The target is a bacterial RNA polymerase sigma factor 70 region 4 type 2 domain-containing protein.

Target sequence: MDETIYRELKGDLIRYATVLVGPSDAEDVLSTVIARMYKSRRTLSDLESPRPYLMKSVFNEAMDRRRQKRMLPLIDQAIEPADARPDVFDAVLGLPIQQRAAIYLSYWVGMTSDEAARHMGCGPATVRRYLHLAKRKLEGVLDA

Starting nanobody, numbered sequentially along the chain: EVQLVESGGGLVQAGGSLRLSCVASGITISDSFLAWYRQPPGNERDWVATIMAEYTFYADSVKGRFTVSRDNAKNTLYLQMNSLEPEDTATYYCWDIFDTIWGQGTLVTVSS

Modelled complex:
Amino acid sequence: MDETIYRELKGDLIRYATVLVGPSDAEDVLSTVIARMYKSRRTLSDLESPRPYLMKSVFNEAMDRRRQKRMLPLIDQAIEPADARPDVFDAVLGLPIQQRAAIYLSYWVGMTSDEAARHMGCGPATVRRYLHLAKRKLEGVLDA
Amino acid sequence: EVQLVESGGGLVQAGGSLRLSCVASGITISDSFLAWYRQPPGNERDWVATIMAEYTFYADSVKGRFTVSRDNAKNTLYLQMNSLEPEDTATYYCWDIFDTIWGQGTLVTVSS
């Protein structure tokens, strides 16, 4: 049943969405993804691989929202933290969105660079570059 | 289910050393983004150190004195603490940055 599948996946999907768009928007991202699936007359039980499908959908929705924000006037931009907080998670939220995705997929999900690249729609060398850039940014924030 | 269990705390004289351990289950240490935090008595948790693949990061207050490392065969993260000061007294926590649940931690007390 769809509710059983969703209950098993919701925690992971909310965690991923939180990394991509922050805690305030994470549930809305997931709700949008689920609503869009049902609007297209698809159910979780119809999917061969619901977790990869839903994770990809979360990534795509997050990227769409980031693109839409960049096209809006800059009057109400989200305020980025002025400096690193003691919480390393908050430092990760200060990274560009592709770097946040790469870190999560590599270090929480345990994906190889090839797997993360397929998820993100890029090459494995690009994933490795995102991880390298993330490390350098975190050095500047955490070591300061 | 991810579980991280800290150990190795105790009472130590100023200038002394301790090595803390963090044994993991449900995740693979080599593939994880892990951190050490500490909570001094009556204060909020402070970040201590982080390990991400080959990269390590340290708070200014511990740089040069503390070293984070791991043993992949034992699925264990370590924090080597040298030149301990009374200000290092705290409960120390090992934490995967994507987890939302903290463990019990291990208490380190540094006496003058």

All structures and binding effects described here are computed predictions rather than measurements.

The first step makes Met52→Glu + Trp95→Arg + Ile97→Phe + Phe98→Leu, giving a variant predicted to bind more weakly than the starting nanobody. Neither settles into a reliable position on the target, so contacts cannot explain the difference. The starting sequence remains the working design.

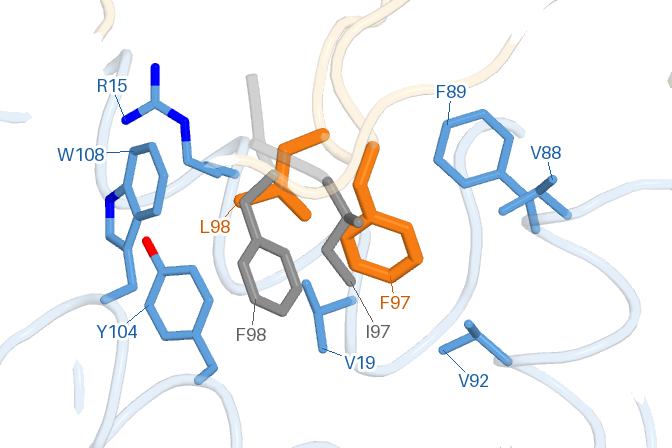
Phe98→Leu and Ile97→Phe near target Arg15, Val19, Phe89 and Trp108, with old side chains gray, new ones orange and target residues blue. The close-ups each come from a single predicted structure, whose polar contacts are dashed; the text follows the consensus of the predictions, so the two can differ.

Next, Asp31→Asn in CDR1 increases the binder's predicted affinity. The model now finds a definite pose, in which Asn31 forms a hydrogen bond to the backbone of target Ser106. Asparagine keeps the shape of aspartate but drops the negative charge and can donate hydrogen bonds, either of which may suit this spot. The change enters the working design.

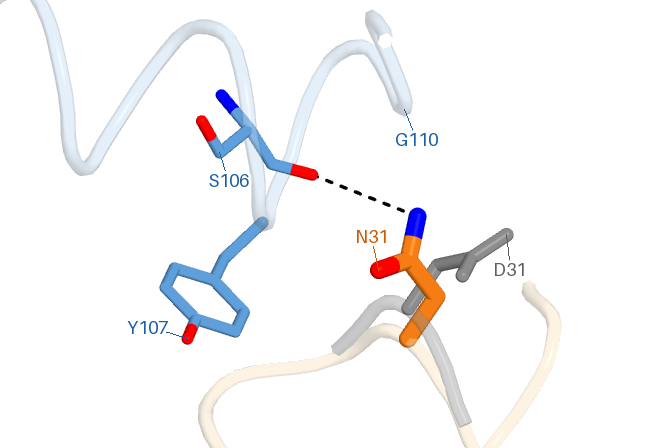
Asp31→Asn beside target Ser106, Tyr107 and Gly110.

According to the model, Phe57→Met + Ile97→Leu + Phe98→Arg greatly decreases binding, and the pose becomes uncertain. In the working design, Phe57 rests on target Glu139 and Leu142, and Ile97 on target Val88. Phe98 lies among the target's Val19, Phe89, Ile103, Tyr104 and Trp108. Putting a charge into that hydrophobic cluster is a likely cost, though the changes are not tested separately. All are dropped.

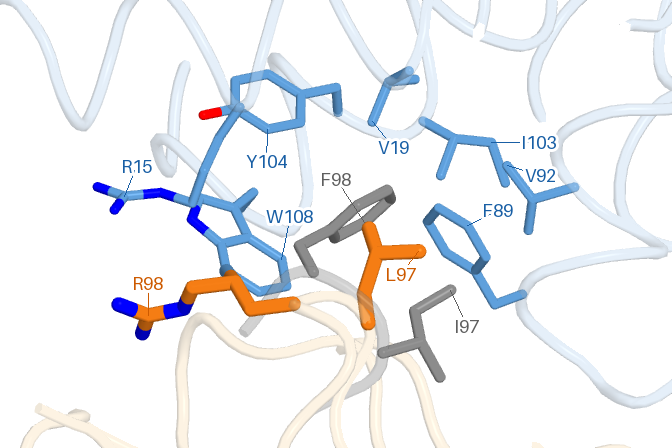
Phe98→Arg and Ile97→Leu near target Val19, Phe89, Tyr104 and Trp108.

The Ser32→Thr + Phe57→Trp + Tyr58→Trp + Asp96→Asn variant is predicted to bind about as well as the working design. Trp57 keeps the contacts with target Glu139 and Leu142, and Asn96 still meets target Trp108. Thr32 only grazes the target, as serine did, and Trp58 makes no lasting contact. Elsewhere the binder gains contact through Thr50 but loses some, including the Asn31 hydrogen bond. With no net gain, the working design stands.

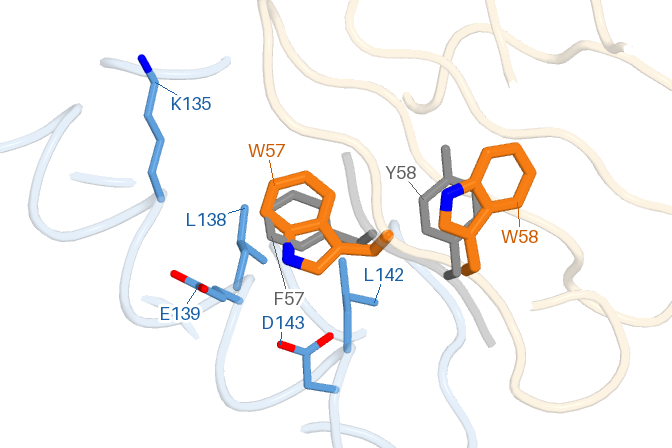
Phe57→Trp and Tyr58→Trp near target Lys135, Glu139, Leu142 and Asp143.

Within the binder, Asn31→Ile + Ser32→Trp + Ala53→Gln sharply lowers predicted affinity and leaves no dependable pose. Isoleucine cannot make the side-chain hydrogen bond of Asn31. Ser32 and Ala53 are small residues next to target Tyr107, so their larger replacements may crowd it. The set is discarded.

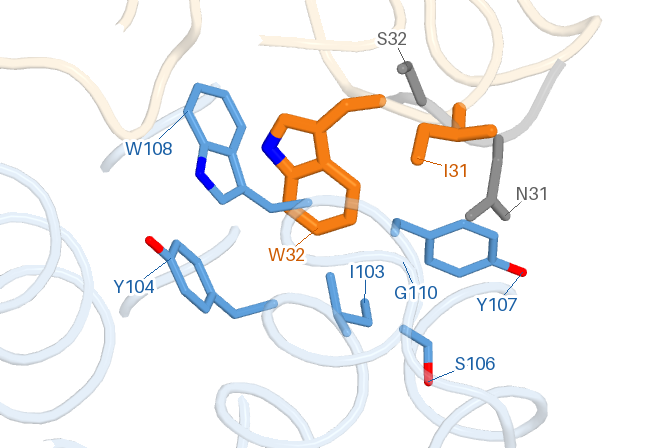
Ser32→Trp and Asn31→Ile near target Ser106, Tyr107 and Trp108.

In the model, Ser32→Thr + Phe33→Lys + Thr50→Arg + Phe98→Leu weakens binding greatly, and the nanobody can no longer be placed with confidence. Phe33 had been lying against the target's Val88, Val92, Ile103, Tyr107 and Leu138, a nonpolar surface that offers little to a lysine. Arg50 adds another charge near target Val88, while Leu98 removes a second aromatic ring. Any of these could contribute, and none is kept.

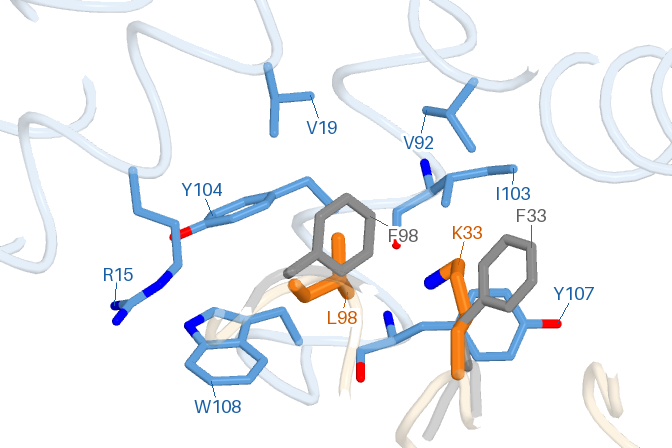
Phe98→Leu and Phe33→Lys, laid onto the earlier pose near target Val19, Val92, Ile103 and Trp108.

The Ile27→Trp + Asn31→Gln + Tyr55→Trp + Asp96→Val variant is essentially no different from the working design in predicted binding. Tyr55 lay against target Lys135, and Trp55 extends that contact to Ile103, Tyr107, Leu131 and Leu138. Trp27, Gln31 and Val96 all touch target Trp108. However, the hydrogen bond from position 31 goes, and the binder's Phe33 leaves target Val88 and Val92. Gains and losses seem to cancel, and the working design is unchanged.

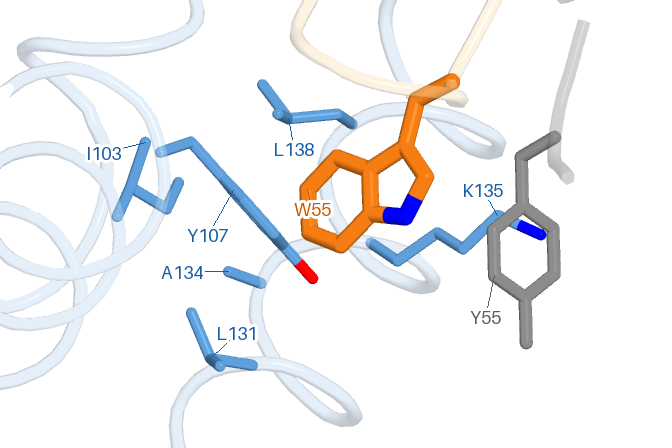
Tyr55→Trp among target Ile103, Tyr107, Leu131, Lys135 and Leu138.

The combination Ala53→Gly + Trp95→Met + Thr100→Arg greatly increases predicted affinity. Thr100 only brushed target Arg15, whereas the long Arg100 side chain lies against target Phe89. Gly53 eases away from target Tyr107, and position 95 has no stable target contact before or after. The binder's Lys63 also gains a salt bridge to target Asp143, while Asn31 trades its hydrogen bond for contact with target Tyr107. No single change can take the credit, and all three are carried forward.

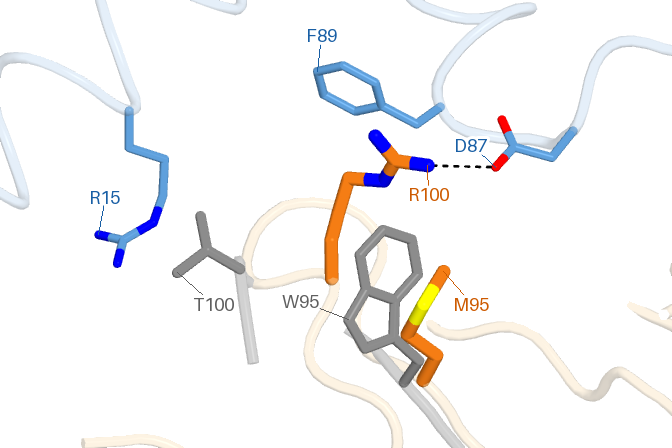
Thr100→Arg and Trp95→Met near target Arg15, Asp87 and Phe89.

According to the model, Gly53→Ala + Asp99→Lys + Arg100→Thr strongly decreases binding, with no reliable pose remaining. This step undoes two of the changes just adopted and removes the arginine's contact with target Phe89. It also replaces the salt bridge between Asp99 and target Arg15 with a potential repulsion between positive charges. The working design is retained.

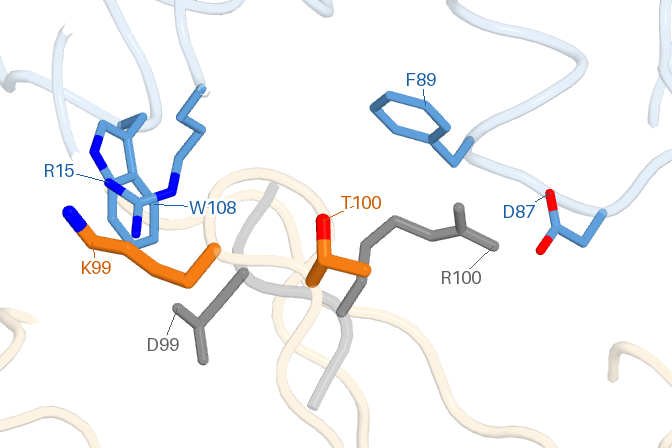
Asp99→Lys and Arg100→Thr, laid onto the earlier pose near target Arg15, Asp87 and Phe89.

The Tyr55→Leu variant is expected to be a much weaker binder than the working design. Leucine still meets target Lys135 and adds Tyr107, but the interface shifts around it: Phe33 exchanges target Val88 and Val92 for Ile103 and Trp108, and Asn31 loses target Tyr107. Local contacts alone do not explain so large a drop. Since tryptophan was tolerated here in an earlier combination, a broad aromatic side chain may be what matters. Tyr55 stays.

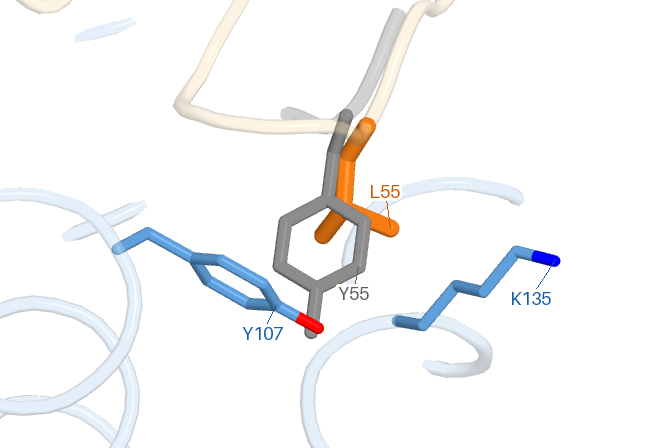
Tyr55→Leu beside target Tyr107 and Lys135, with the old binder laid onto the new pose.

Making Asn31→Ser + Thr50→Gln + Tyr55→Arg + Ile97→Leu substantially reduces predicted affinity, and the pose is no longer well defined. Arg55 would replace an aromatic ring with a positive charge beside target Lys135, a plausible penalty. The other changes could disturb the contacts of Asn31 with target Tyr107 and of Ile97 with target Val88 and Phe89. None is adopted.

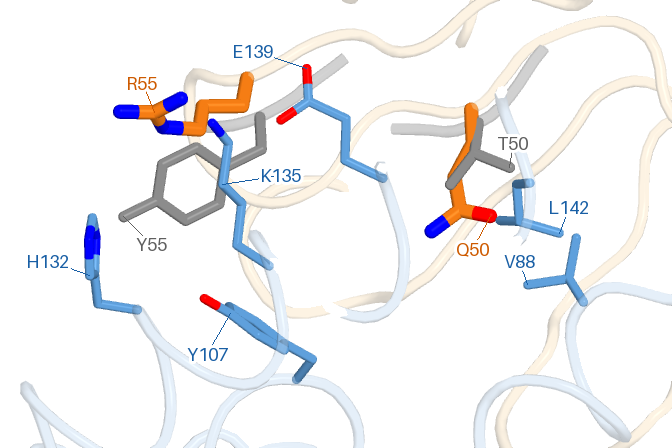
Tyr55→Arg and Thr50→Gln, laid onto the earlier pose near target Val88, Tyr107, Lys135 and Glu139.

In the model, Ser32→Arg + Phe33→Trp + Phe57→Leu + Ile97→Ala increases binding, and the nanobody shifts on the target. Phe33 touched target Val88, Val92, Tyr107 and Leu138. Trp33 keeps Val92, reaches Val19, Ile103, Tyr104 and Trp108, and forms a hydrogen bond to the backbone of Tyr107. A larger ring system with an NH donor plausibly suits this hydrophobic site, although its effect is not isolated.

Leu57 preserves contact with target Lys135, Leu138 and Glu139, while Ala97 keeps target Val88 but gives up Phe89. Arg32 sits near the like-charged target Arg15, so it may be tolerated rather than helpful. In the new pose, Arg100 forms salt bridges with target Asp87 and Asp90. All four changes join the working design.

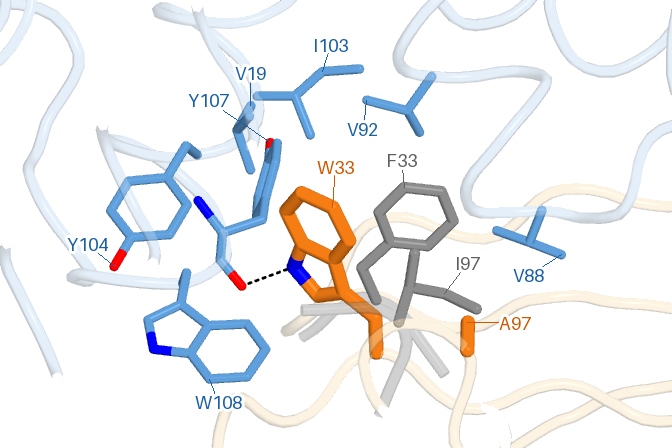
Phe33→Trp and Ile97→Ala near target Val19, Val88, Val92, Ile103, Tyr104, Tyr107 and Trp108.

The Asn31→Trp + Tyr55→Asp + Leu57→Tyr + Arg100→Tyr variant is predicted to bind far more weakly, and its placement is uncertain. By now Tyr55 lies against target Ile103, Tyr107, Leu131 and Lys135, with hydrogen bonds to the backbone of the last two. Aspartate is probably too short and polar to fill that space, and Tyr100 cannot replace the arginine's salt bridges. The set is left behind.

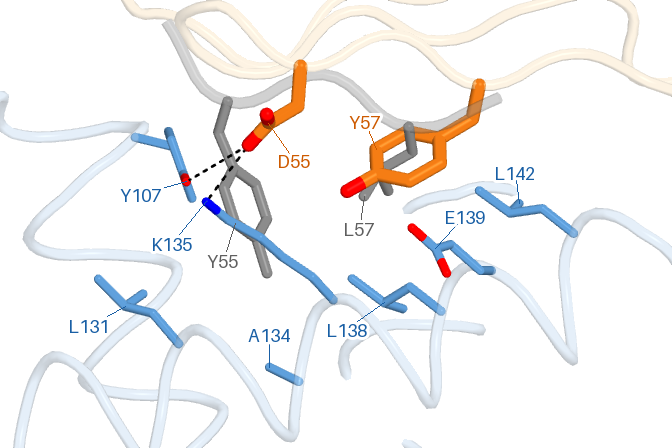
Tyr55→Asp and Leu57→Tyr near target Leu131, Lys135, Leu138 and Glu139.

On its own, Leu57→Tyr greatly decreases the binder's predicted affinity. Tyrosine keeps target Lys135 and Glu139 but loses the hydrophobic contact with Leu138. Elsewhere, Trp33 loses its hydrogen bond, Tyr55 leaves target Ile103 and Trp47 leaves target Glu139. Phenylalanine and tryptophan both fitted here in the earlier pose, so the trouble may be the hydroxyl group, or a ring that no longer suits the shifted pose. Leu57 is kept.

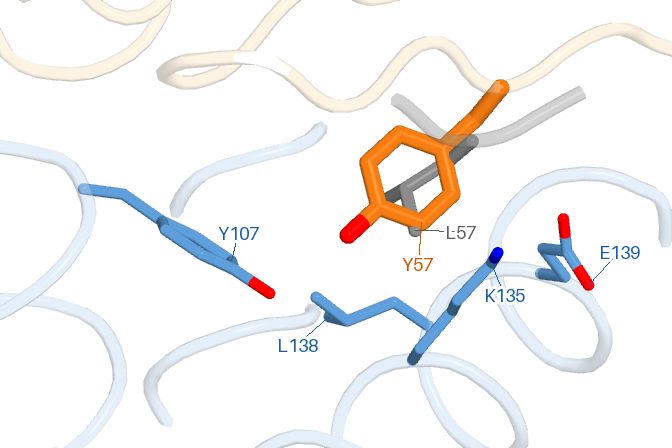
Leu57→Tyr beside target Tyr107, Lys135, Leu138 and Glu139.

According to the model, Met52→Ile + Phe98→Tyr + Arg100→Thr weakens binding by a wide margin and yields no trustworthy pose. Met52 only skimmed the target. Tyr98 would bring a hydroxyl into the largely nonpolar site around target Val19, Phe89 and Trp108, and Thr100 gives up the pairing with target Asp87 and Asp90. Their shares of the loss are unknown, and the working design stays as it is.

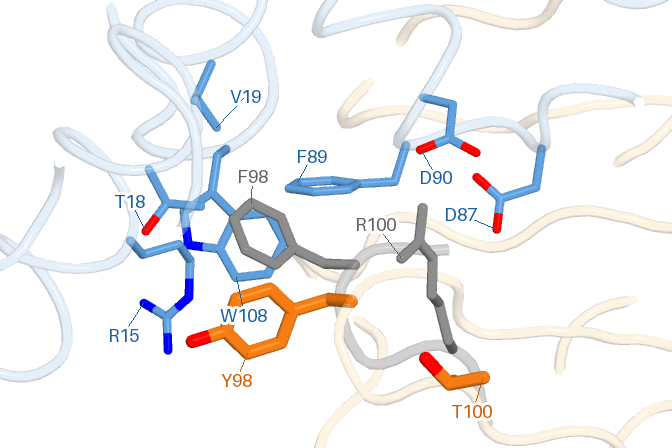
Phe98→Tyr and Arg100→Thr, laid onto the earlier pose near target Val19, Asp87, Phe89, Asp90 and Trp108.

The Ala35→Ile variant is a much weaker binder than the working design in the prediction. Isoleucine makes firm contact with target Val88, which alanine only grazed. Yet the binder's Tyr37 loses both its packing and its hydrogen bond with that same valine, and Met95 loses target Asp87. The extra bulk appears to displace more useful neighbors, so Ala35 remains.

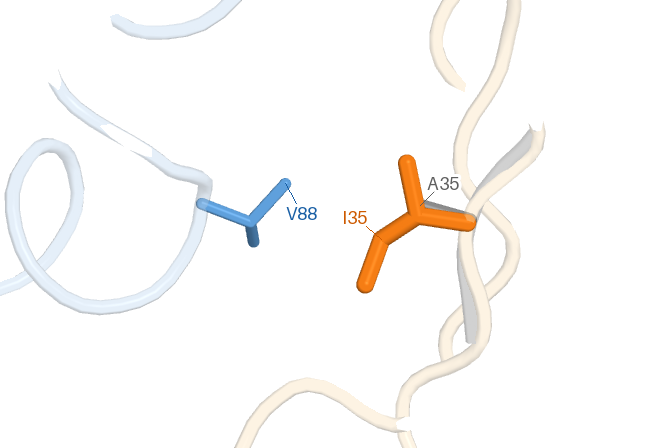
Ala35→Ile beside target Val88.

Within CDR3, Phe98→Asn causes a large fall in predicted affinity. Phenylalanine touches target Arg15, Thr18, Val19, Phe89 and Trp108, and asparagine retains only Trp108. Tyr37 also loses its hold on target Val88. A small polar group presumably leaves this hydrophobic site underfilled, and the single change shows directly that the position matters in the model. Phe98 is retained.

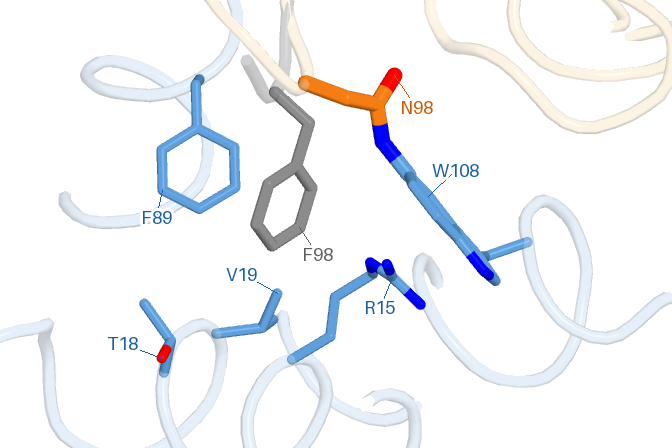
Phe98→Asn among target Arg15, Thr18, Val19, Phe89 and Trp108.

In the model, Arg32→Glu + Thr50→Asp + Tyr58→Phe + Phe98→Tyr greatly decreases binding and leaves the pose unresolved. Glu32 might be expected to relieve the repulsion with target Arg15, but any such benefit is hidden. Asp50 puts a charge near target Val88 and Leu142, and Tyr98 again adds a hydroxyl to a nonpolar site. Tyr58 bonds to target Glu139 through its backbone, which phenylalanine could also do. The changes are not kept.

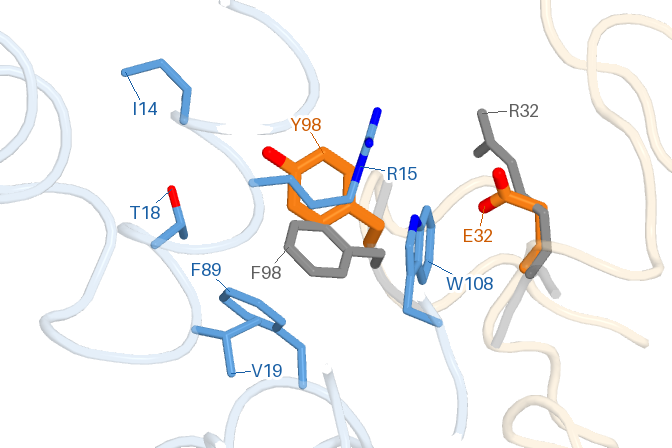
Phe98→Tyr and Arg32→Glu, laid onto the earlier pose near target Arg15, Val19, Phe89 and Trp108.

The best design overall carries Asp31→Asn + Ser32→Arg + Phe33→Trp + Ala53→Gly + Phe57→Leu + Trp95→Met + Ile97→Ala + Thr100→Arg. It has a confidently modelled interface and is predicted to bind far better than the starting nanobody.

Final sequence: EVQLVESGGGLVQAGGSLRLSCVASGITISNRWLAWYRQPPGNERDWVATIMGEYTLYADSVKGRFTVSRDNAKNTLYLQMNSLEPEDTATYYCMDAFDRIWGQGTLVTVSS

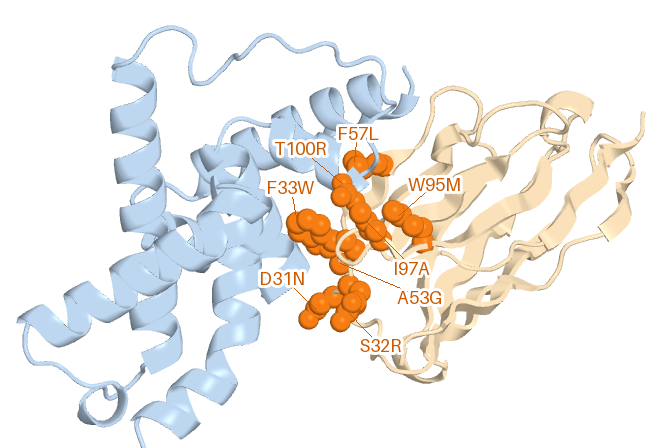
The final complex, with the target pale blue, the binder pale orange and side chains that differ from the start as orange spheres.

The predictions favor a binder that covers the target's hydrophobic helical surface with aromatic rings. Trp33 and Phe98 share the region around target Val19 and Trp108, and every variant that replaces Phe98 fares worse. Position 55 favors a large aromatic residue against target Leu131 and Lys135. In the final pose, position 57 prefers leucine to tyrosine beside target Leu138, and a small residue at 35 seems to leave Tyr37 room to engage target Val88.

Around this core, the predictions favor complementary charges: Arg100 with target Asp87 and Asp90, framework Glu44 and Asp46 with target Arg85, and Lys63 with target Glu139. Framework Trp47 adds packing against target Leu142, and neutral asparagine is preferred to the original aspartate at 31. The changes to avoid are those that put charged or small polar groups in place of the central rings, remove Arg100, or add bulk that wins one contact at the expense of its neighbors.